The target is an XRE family transcriptional regulator from Bifidobacterium, possibly just one domain of it: MTYENPVKDITTERIAELLKQRSITQMQYAEVLNVSQPVVSDKLAGKIVFTSKDIKKTAISLGVTTDYLFGLTDDANVIGKESYL

The starting binder is a nanobody (VHH): QVQLQESGGGLVQAGGSLRLSCAASERISSRYVMGWFRQAPGREREFLAQIFVPLGITYYAESVKDRTTISRDNAKNTVYLEMNNLNADDTGIYFCAAIDLFDDDFSGEYQYWGQGTQVTVSS

Folding the sequences together gives this model.
């Protein structure tokens, strides 16, 4: 069996695009996840997975919903002020 | 456990500005989301602004975003709130709060709170 199309999952794609749109370097994102920059590089390349804690930290720190990161909605802006009350 | 201390409250004239400080008992530059809330008498506590301290990423409540700034000074281990064009509805107790993103059990809700600082807007 030949693996021809290693399409990254939607979560990885949305994280990568957020980092690009916000001009956040991989070194800076490593601070969000509390990992080394090489680990961030491996996660973004699809070599290792984003954990549920990674997804939660990403959502909170960047102000997007976990549903957006999982591809369940196109609306990124639901983790607003009322989520915290 | 981080401890938070607000300062800079007091009496302010309508149309004026406030600038509040929140000093943290430990380094916040690598792990915290910090936020500001306020509570007027007889009302529920209201979110105003937050900052992810390591990167300076901010988010503001829609009702105040046009006149409010949250900022940080990592060297002083301090987060600030500025709000301009104050009116009587801005009177209340202002609280600093934090989420520790690296706590094993973090819930995504603010866990640590200061005691608050009173702001009174006179007209």
């Amino acid at each position: 069996m030949t693996y021809e199309n290693p399409v990254k999952d939607i979560t990885t794609e949305r994280i990568a695009e957020l980092l690009k749109q916000r001009s956040i370097t991989q070194m800076q994102y490593a601070e969000v996840l509390n990992v080394s920059q090489p680990v961030v590089s491996d996660k973004l390349a699809g070599k290792i997975v984003f954990t549920s804690k990674d997804i939660k930290k990403t959502a909170i720190s960047l102000g997007v919903t976990t549903d957006y990161l999982f591809g369940l909605t196109d609306d990124a802006n639901v983790i607003g002020k009322e989520s915290y009350l | 456990q981080v401890q938070l201390q607000e300062s800079g409250g007091g009496l302010v004239q309508a149309g004026g500005s406030l600038r509040l400080s929140c000093a943290a008992s430990e380094r916040i530059s690598s792990r915290y989301v910090m936020g500001w809330f306020r509570q007027a008498p007889g009302r529920e506590r209201e979110f105003l602004a937050q900052i992810f301290v390591p990167l300076g990423i901010t988010y503001y409540a829609e009702s105040v975003k046009d006149r409010t700034t949250i900022s940080r000074d990592n060297a002083k281990n301090t987060v600030y709130l500025e709000m301009n064009n104050l009116n009587a509805d801005d009177t209340g107790i202002y609280f600093c709060a934090a989420i520790d993103l690296f706590d094993d059990d973090f819930s995504g809700e603010y866990q640590y709170w200061g005691q608050g600082t009173q702001v009174t807007v006179s007209s």

The site combines helices with neighboring loops and the target's C-terminal tail. The binder's CDR2 rests against target I24, Q28, V32 and S61, while CDR3 lies along K53, K56, K57 and I60. Binder F47, Q50 and Y59 reach the tail at K81, Y84 and G80, respectively. Numbering is sequential along each chain and follows no antibody scheme.

None of these binders has been made or assayed, so all structures and binding effects are predictions. Each variant is built on the parent, the best design so far, and compared with it.

## Variant 1: Y59R + L101T + S107R

Binder Y59 rests on target G80, L101 lies against K57 and I60, and S107 grazes K56. The variant ranks level with the parent, which stays. R59 reaches target V78 and S83, T101 only skims its surroundings, and R107 finds no lasting partner. Either the effects are small or they cancel.

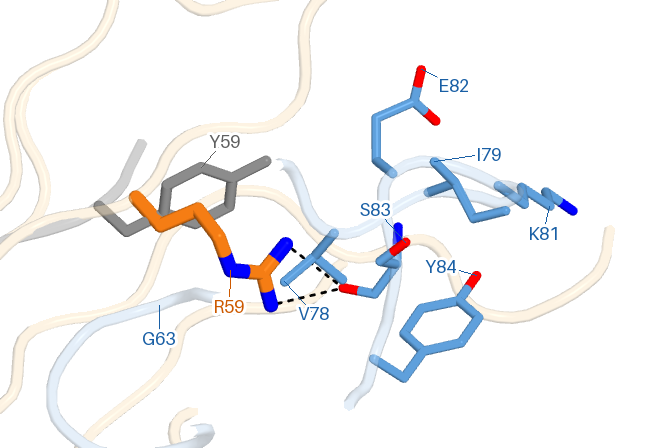
Y59R near target V78 and S83, with the old side chain in gray, the new one in orange and target residues in blue. The close-ups each come from a single predicted structure, whose polar contacts are dashed; the text goes by what most predictions agree on, which may be fewer bonds.

## Variant 2: F52M

In CDR2, F52 covers target V32 and S61. Predicted affinity is essentially unchanged, and the replacement is dropped. M52 covers the same pair, suggesting that a flexible hydrophobic chain can stand in for the ring. Binder Y59 gains hydrogen bonds to the backbone of target L62 and G63, while L101 loses contact with I60.

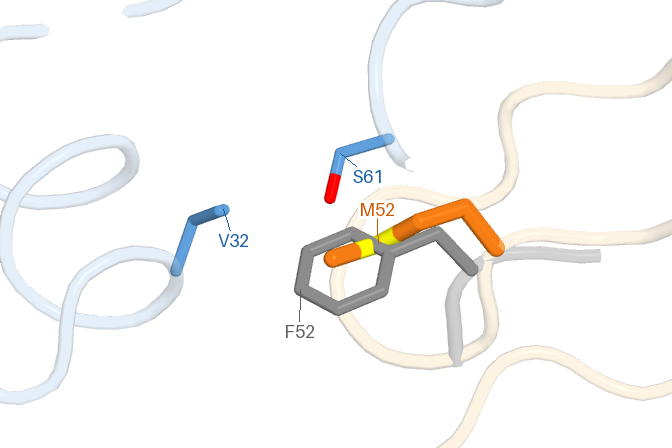
F52M beside target V32 and S61.

## Variant 3: F102I + S107G

In CDR3, F102 leans on target N34 and K57, and S107 brushes K56. The ranking holds steady, so neither replacement is kept. I102 barely reaches target N34 and G107 has no steady contact, which suggests that the original side chains contribute little.

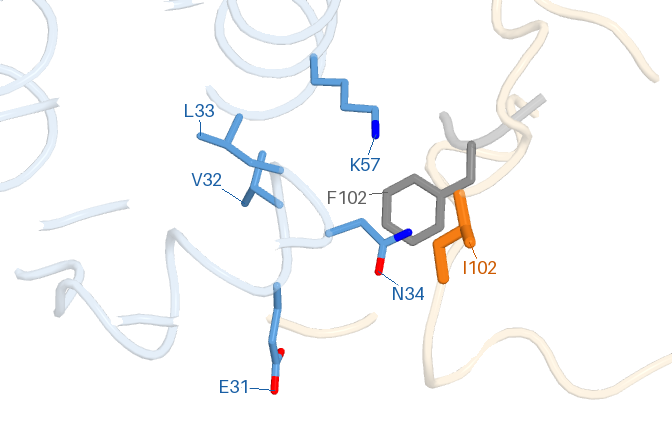
F102I near target N34 and K57.

## Variant 4: S107H

Here binder S107, with its light touch on target K56, is replaced alone. The variant ranks about the same and is set aside. H107 merely brushes target S83 and L85. Arginine, glycine and histidine all seem tolerated, as expected at the edge of an interface.

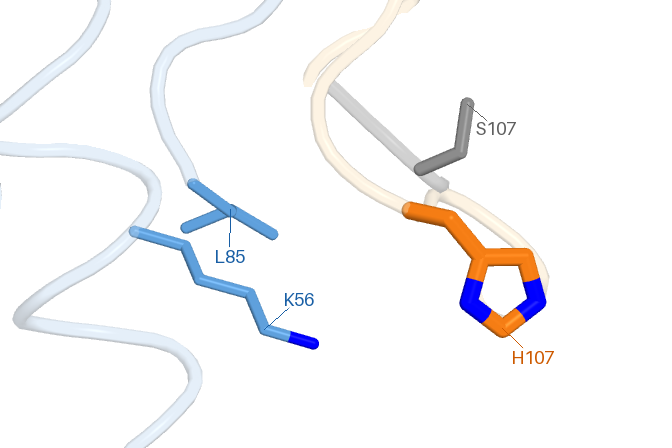
S107H with target K56 and L85.

## Variant 5: F102I

This replacement removes the binder's ring from target N34 and K57, now with S107 intact. Predicted affinity again shows no real change, and the parent stands. I102 only grazes target N34, supporting the idea that the ring's packing is dispensable.

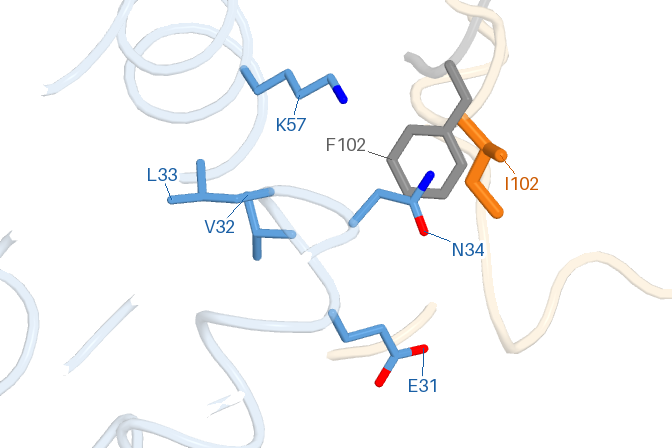
F102I on its own, near target N34 and K57.

## Variant 6: L55F + D104I

Binder L55 sits on target I24 and Q28, and D104 makes a backbone hydrogen bond to K53. The pair ties with the parent and is not retained. F55 extends its packing to target V32, but I104 lacks the hydrogen bond and binder L101 slips off I60. Gains and losses may offset each other.

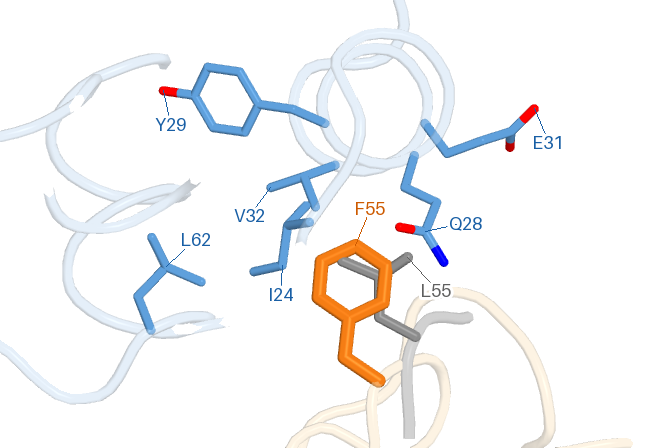
L55F among target I24, Q28 and V32.

## Variant 7: Y59N

Binder Y59 rests its ring on target G80. With asparagine there, predicted affinity increases, and this variant becomes the parent. N59 hydrogen-bonds to target R22 and the S61 backbone, and fits against L62 and G63. Binder G108 and Y110 also gain backbone-to-backbone hydrogen bonds with target Y84 and E82.

A short amide probably suits the exposed backbone at this helix end and lets the tail settle against CDR3. Length may matter, since the longer arginine of variant 1 reaches for the tail instead.

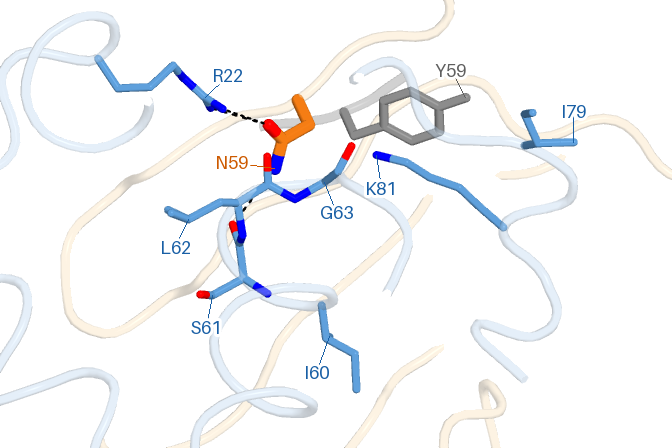
Y59N with target R22, S61, L62 and G63.

## Variant 8: F52Y + I57W + F102K

Binder F52 lies on target V32 and S61, I57 on I24 and L62, and F102 on N34 and K57. The variant ranks higher, and all three replacements carry forward.

Y52 keeps its packing and adds a hydrogen bond to target E31. W57 spans target I24, V32 and L62, while K102 has no steady partner. Binder N59 trades its bonds to R22 and S61 for one to the L62 backbone. Fuller coverage of the hydrophobic patch is a plausible cause, though no replacement can be credited alone.

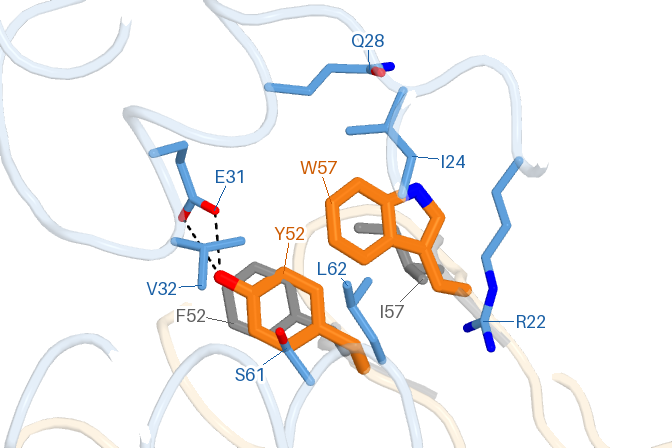
I57W and F52Y with target I24, E31, V32, S61 and L62.

## Variant 9: L55F + K102D

Binder L55 now touches target Q28, and K102 has no regular contact. Predicted affinity increases, making this the new parent. F55 lies across target Q28 and E31, although binder Y52 loses its bond to E31. Binder R31 and L101 gain packing on target N34 and K57, respectively.

D102 has no steady contact either, but a negative charge may suit the lysine-rich helix nearby. L55F brought no net gain in variant 6, so the benefit could come from the charge reversal or from F55's new neighbors.

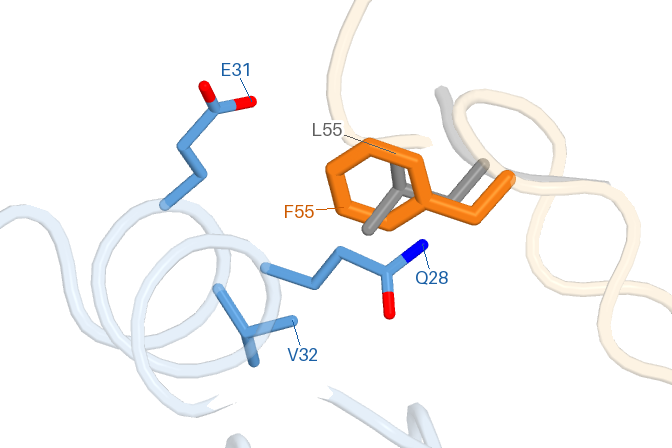
L55F next to target Q28, E31 and V32.

## Variant 10: R31Y

In CDR1, R31 leans against target N34. The variant ranks alongside the parent, so arginine remains. Y31 only skims target E31 and N34, and small packing changes elsewhere run in both directions. In this parent, the position does not appear to need a positive charge.

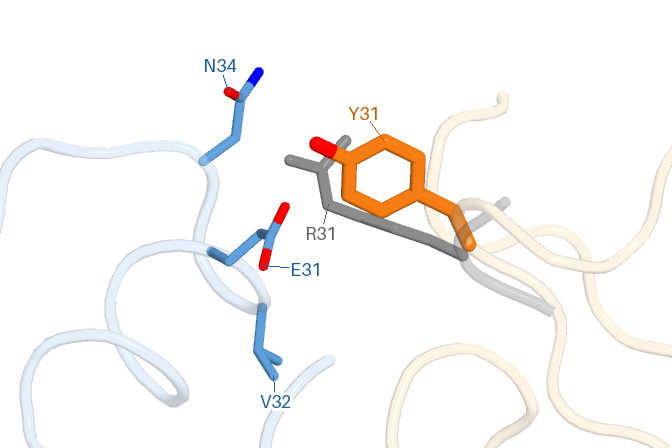
R31Y near target E31, V32 and N34.

## Variant 11: F55T + L101Y

Binder F55 covers target Q28 and E31, while L101 lies against K57 and I60. Predicted affinity decreases sharply, and both replacements are discarded.

T55 loses steady contact with the target. Y101 gains contacts, including hydrogen bonds to the backbone of target V32 and K57, yet binder Q50 and Y110 each lose an interaction with Y84. Lost packing at 55 may be responsible, or the bulky tyrosine may disturb the fit. More contacts at one residue need not mean a better interface.

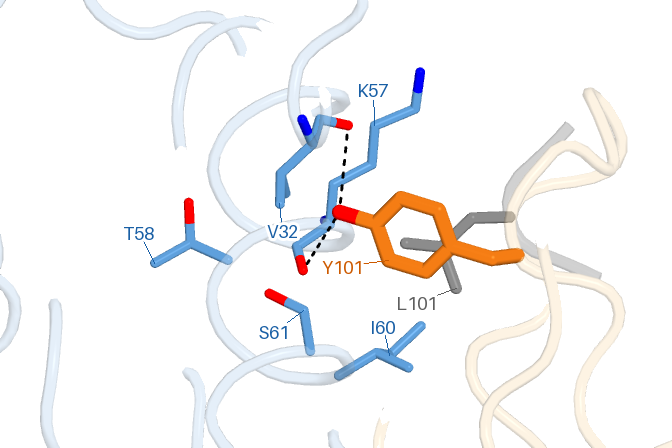
L101Y among target V32, K57, I60 and S61.

## Variant 12: Q50E + F55T

Binder Q50 hydrogen-bonds to target Y84 and the I60 backbone, and F55 covers Q28 and E31. This variant ranks far lower, leaving the parent in place. No reliable pose emerges, so any explanation is tentative. Charged glutamate cannot donate a hydrogen bond to a backbone carbonyl as glutamine can. F55T is also suspect, being shared with variant 11, but it is never tried alone.

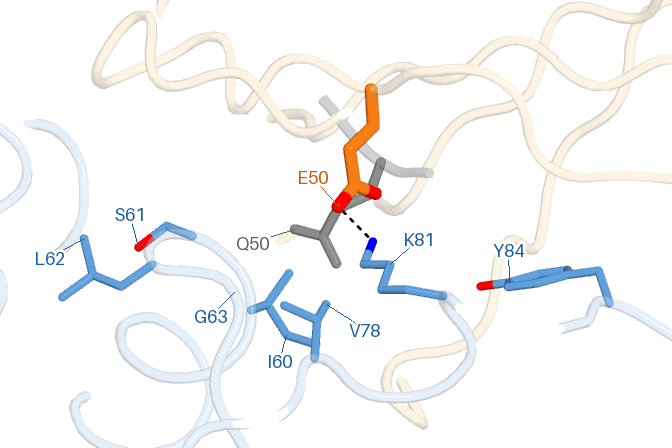
Q50E with target I60 and Y84.

## Variant 13: L101V + Y110M

Binder L101 contacts target K57 and I60. Y110 packs against target E82 and Y84 and hydrogen-bonds to both. The variant ranks higher and takes over as parent.

V101 keeps only the contact with target K57, and M110 barely reaches the tail, so these local contacts do not explain the gain. Elsewhere, binder D102 forms a salt bridge with K57, R31 bonds to the V32 backbone, and R45 packs against E82. The smaller side chains may allow these neighbors to settle in.

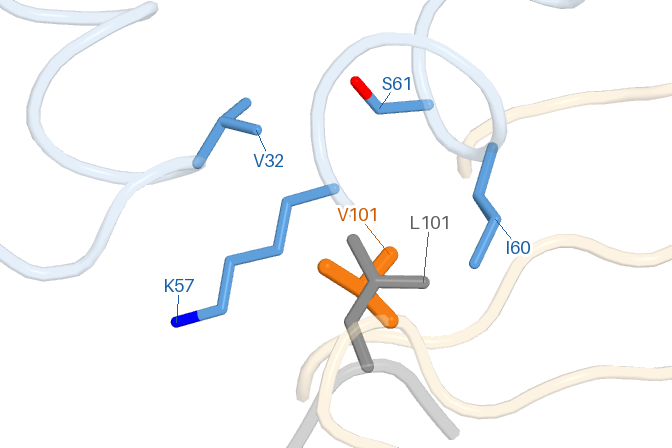
L101V beside target K57 and I60.

## Variant 14: F55Y + W57R + D102N

Binder F55 rests on target Q28 and E31, W57 covers I24, Q28, V32 and L62, and D102 pairs with K57. Predicted affinity decreases steeply, and nothing is carried forward. The model finds no dependable pose. Putting arginine on a hydrophobic patch and removing the charge that pairs with the lysine are both plausible costs, but their shares are unknown.

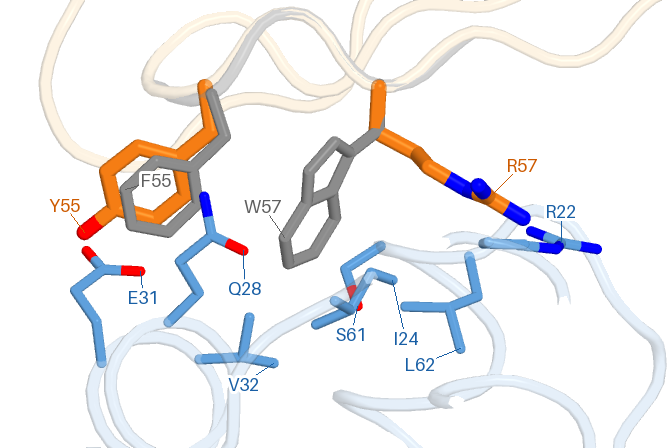
W57R and F55Y, laid onto the parent's pose, with target I24, Q28, E31, V32 and L62.

## Variant 15: W57N + I99W + M110N

Binder W57 spans the hydrophobic patch, I99 sits on target I60, and M110 grazes E82 and Y84. The result ranks much lower, and the parent is kept.

The pose shifts. N57 offers a hydrogen bond to the target's S61 backbone in place of broad packing, W99 meets Y84 instead of I60, and N110 has no lasting contact. Binder R45 also loses its salt bridge to E82. As in variant 14, a polar residue at 57 may leave the patch poorly covered, though the bulk of W99 could also contribute.

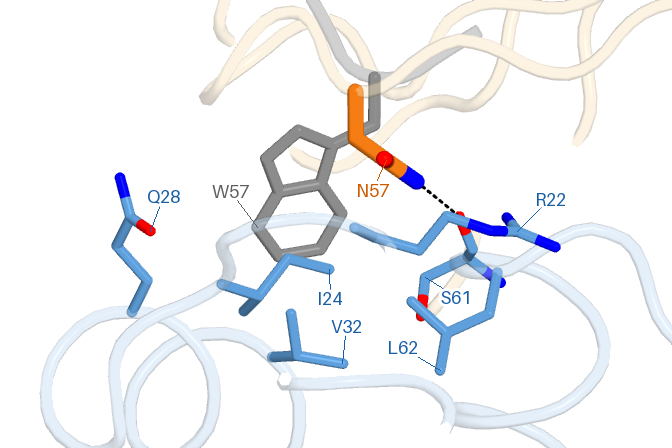
W57N with target I24, V32, S61 and L62.

## Variant 16: R31K + Y52G + D104E

Binder R31 forms a salt bridge with target E31 and bonds to the backbone of E31 and V32, despite the like charge of K57 nearby. Y52 lies on target V32 and S61 and again bonds to E31, while D104 grazes K53. Predicted affinity decreases greatly, so the variant is dropped.

The binder shifts, and neither K31 nor G52 holds a contact. E104 gains a salt bridge to target K53, evidently too little to compensate. Since methionine was tolerated at 52, losing the side chain altogether is a likely cost, perhaps compounded by the loss of R31's bonds.

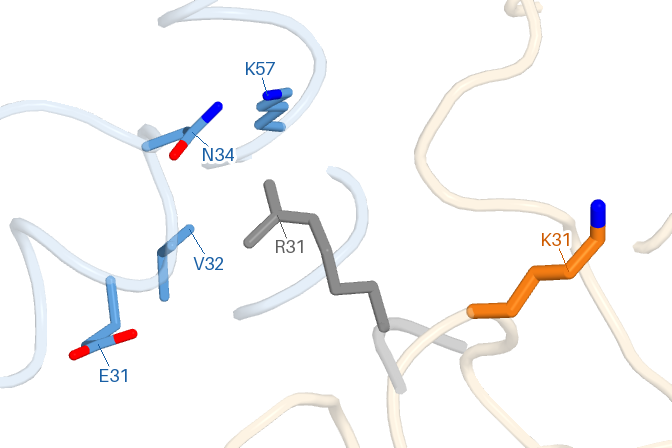
R31K near target E31, V32 and K57.

## Variant 17: R31P + G108R

Binder R31 holds target E31 and V32, and the backbone of G108 hydrogen-bonds to S83 and Y84. The variant ranks lower and is not adopted. Neither new residue keeps a steady contact, and binder F106 loses its packing on target I60 and Y84. Proline cannot reproduce arginine's bonds, and a large side chain at 108 may disrupt the close backbone pairing with the tail.

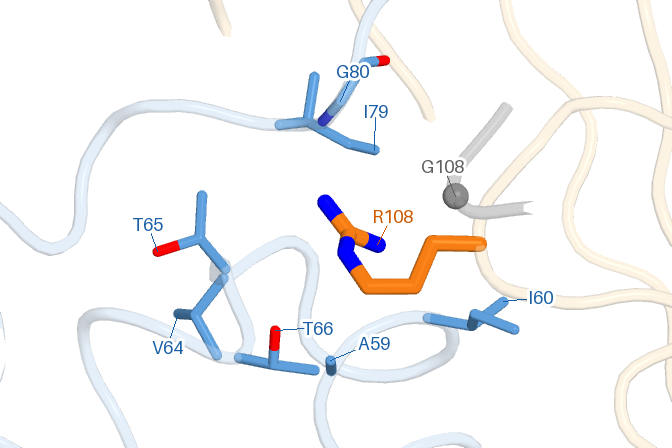
G108R with target I60, I79 and G80.

## What the target wants

The best design is variant 13: QVQLQESGGGLVQAGGSLRLSCAASERISSRYVMGWFRQAPGREREFLAQIYVPFGWTNYAESVKDRTTISRDNAKNTVYLEMNNLNADDTGIYFCAAIDVDDDDFSGEMQYWGQGTQVTVSS

It carries F52Y + L55F + I57W + Y59N + L101V + F102D + Y110M, ranks far higher than the start, and has a confidently predicted interface.

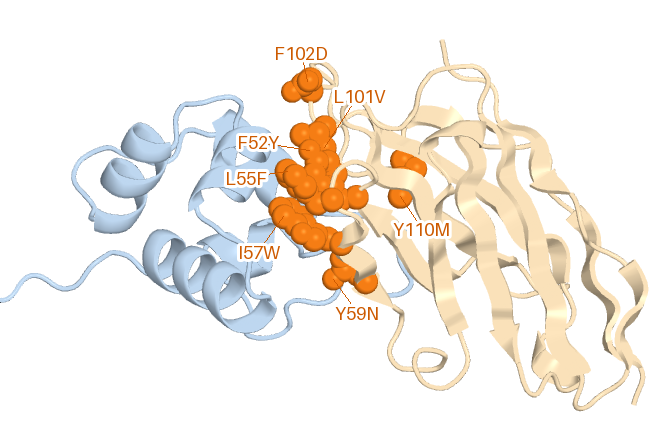
The final complex, with the target in pale blue, the binder in pale orange and side chains that differ from the start as orange spheres.

The predictions favor a CDR2 that covers target I24, Q28, V32 and L62 with large side chains, here Y52, F55 and W57. They also favor amides at binder 50 and 59, which bond to the backbone of target I60 and L62. Of the retained replacements, only Y59N shows its benefit in isolation.

Binder V33, I99 and F106 supply hydrophobic packing on target I60. Target K57 appears to suit a compact residue at binder 101 and an acid at 102, while E31 pairs with binder R31. The tail is held by the backbone of binder G108 and by framework F37, R45 and W113 around target E82. Binder 107 looks tolerant.

The predictions argue against small side chains at binder 52 or 55, polar ones at 57, an acid at 50, proline at 31, and added bulk at 99, 101 or 108. Each warning comes from combined replacements, so none is established separately.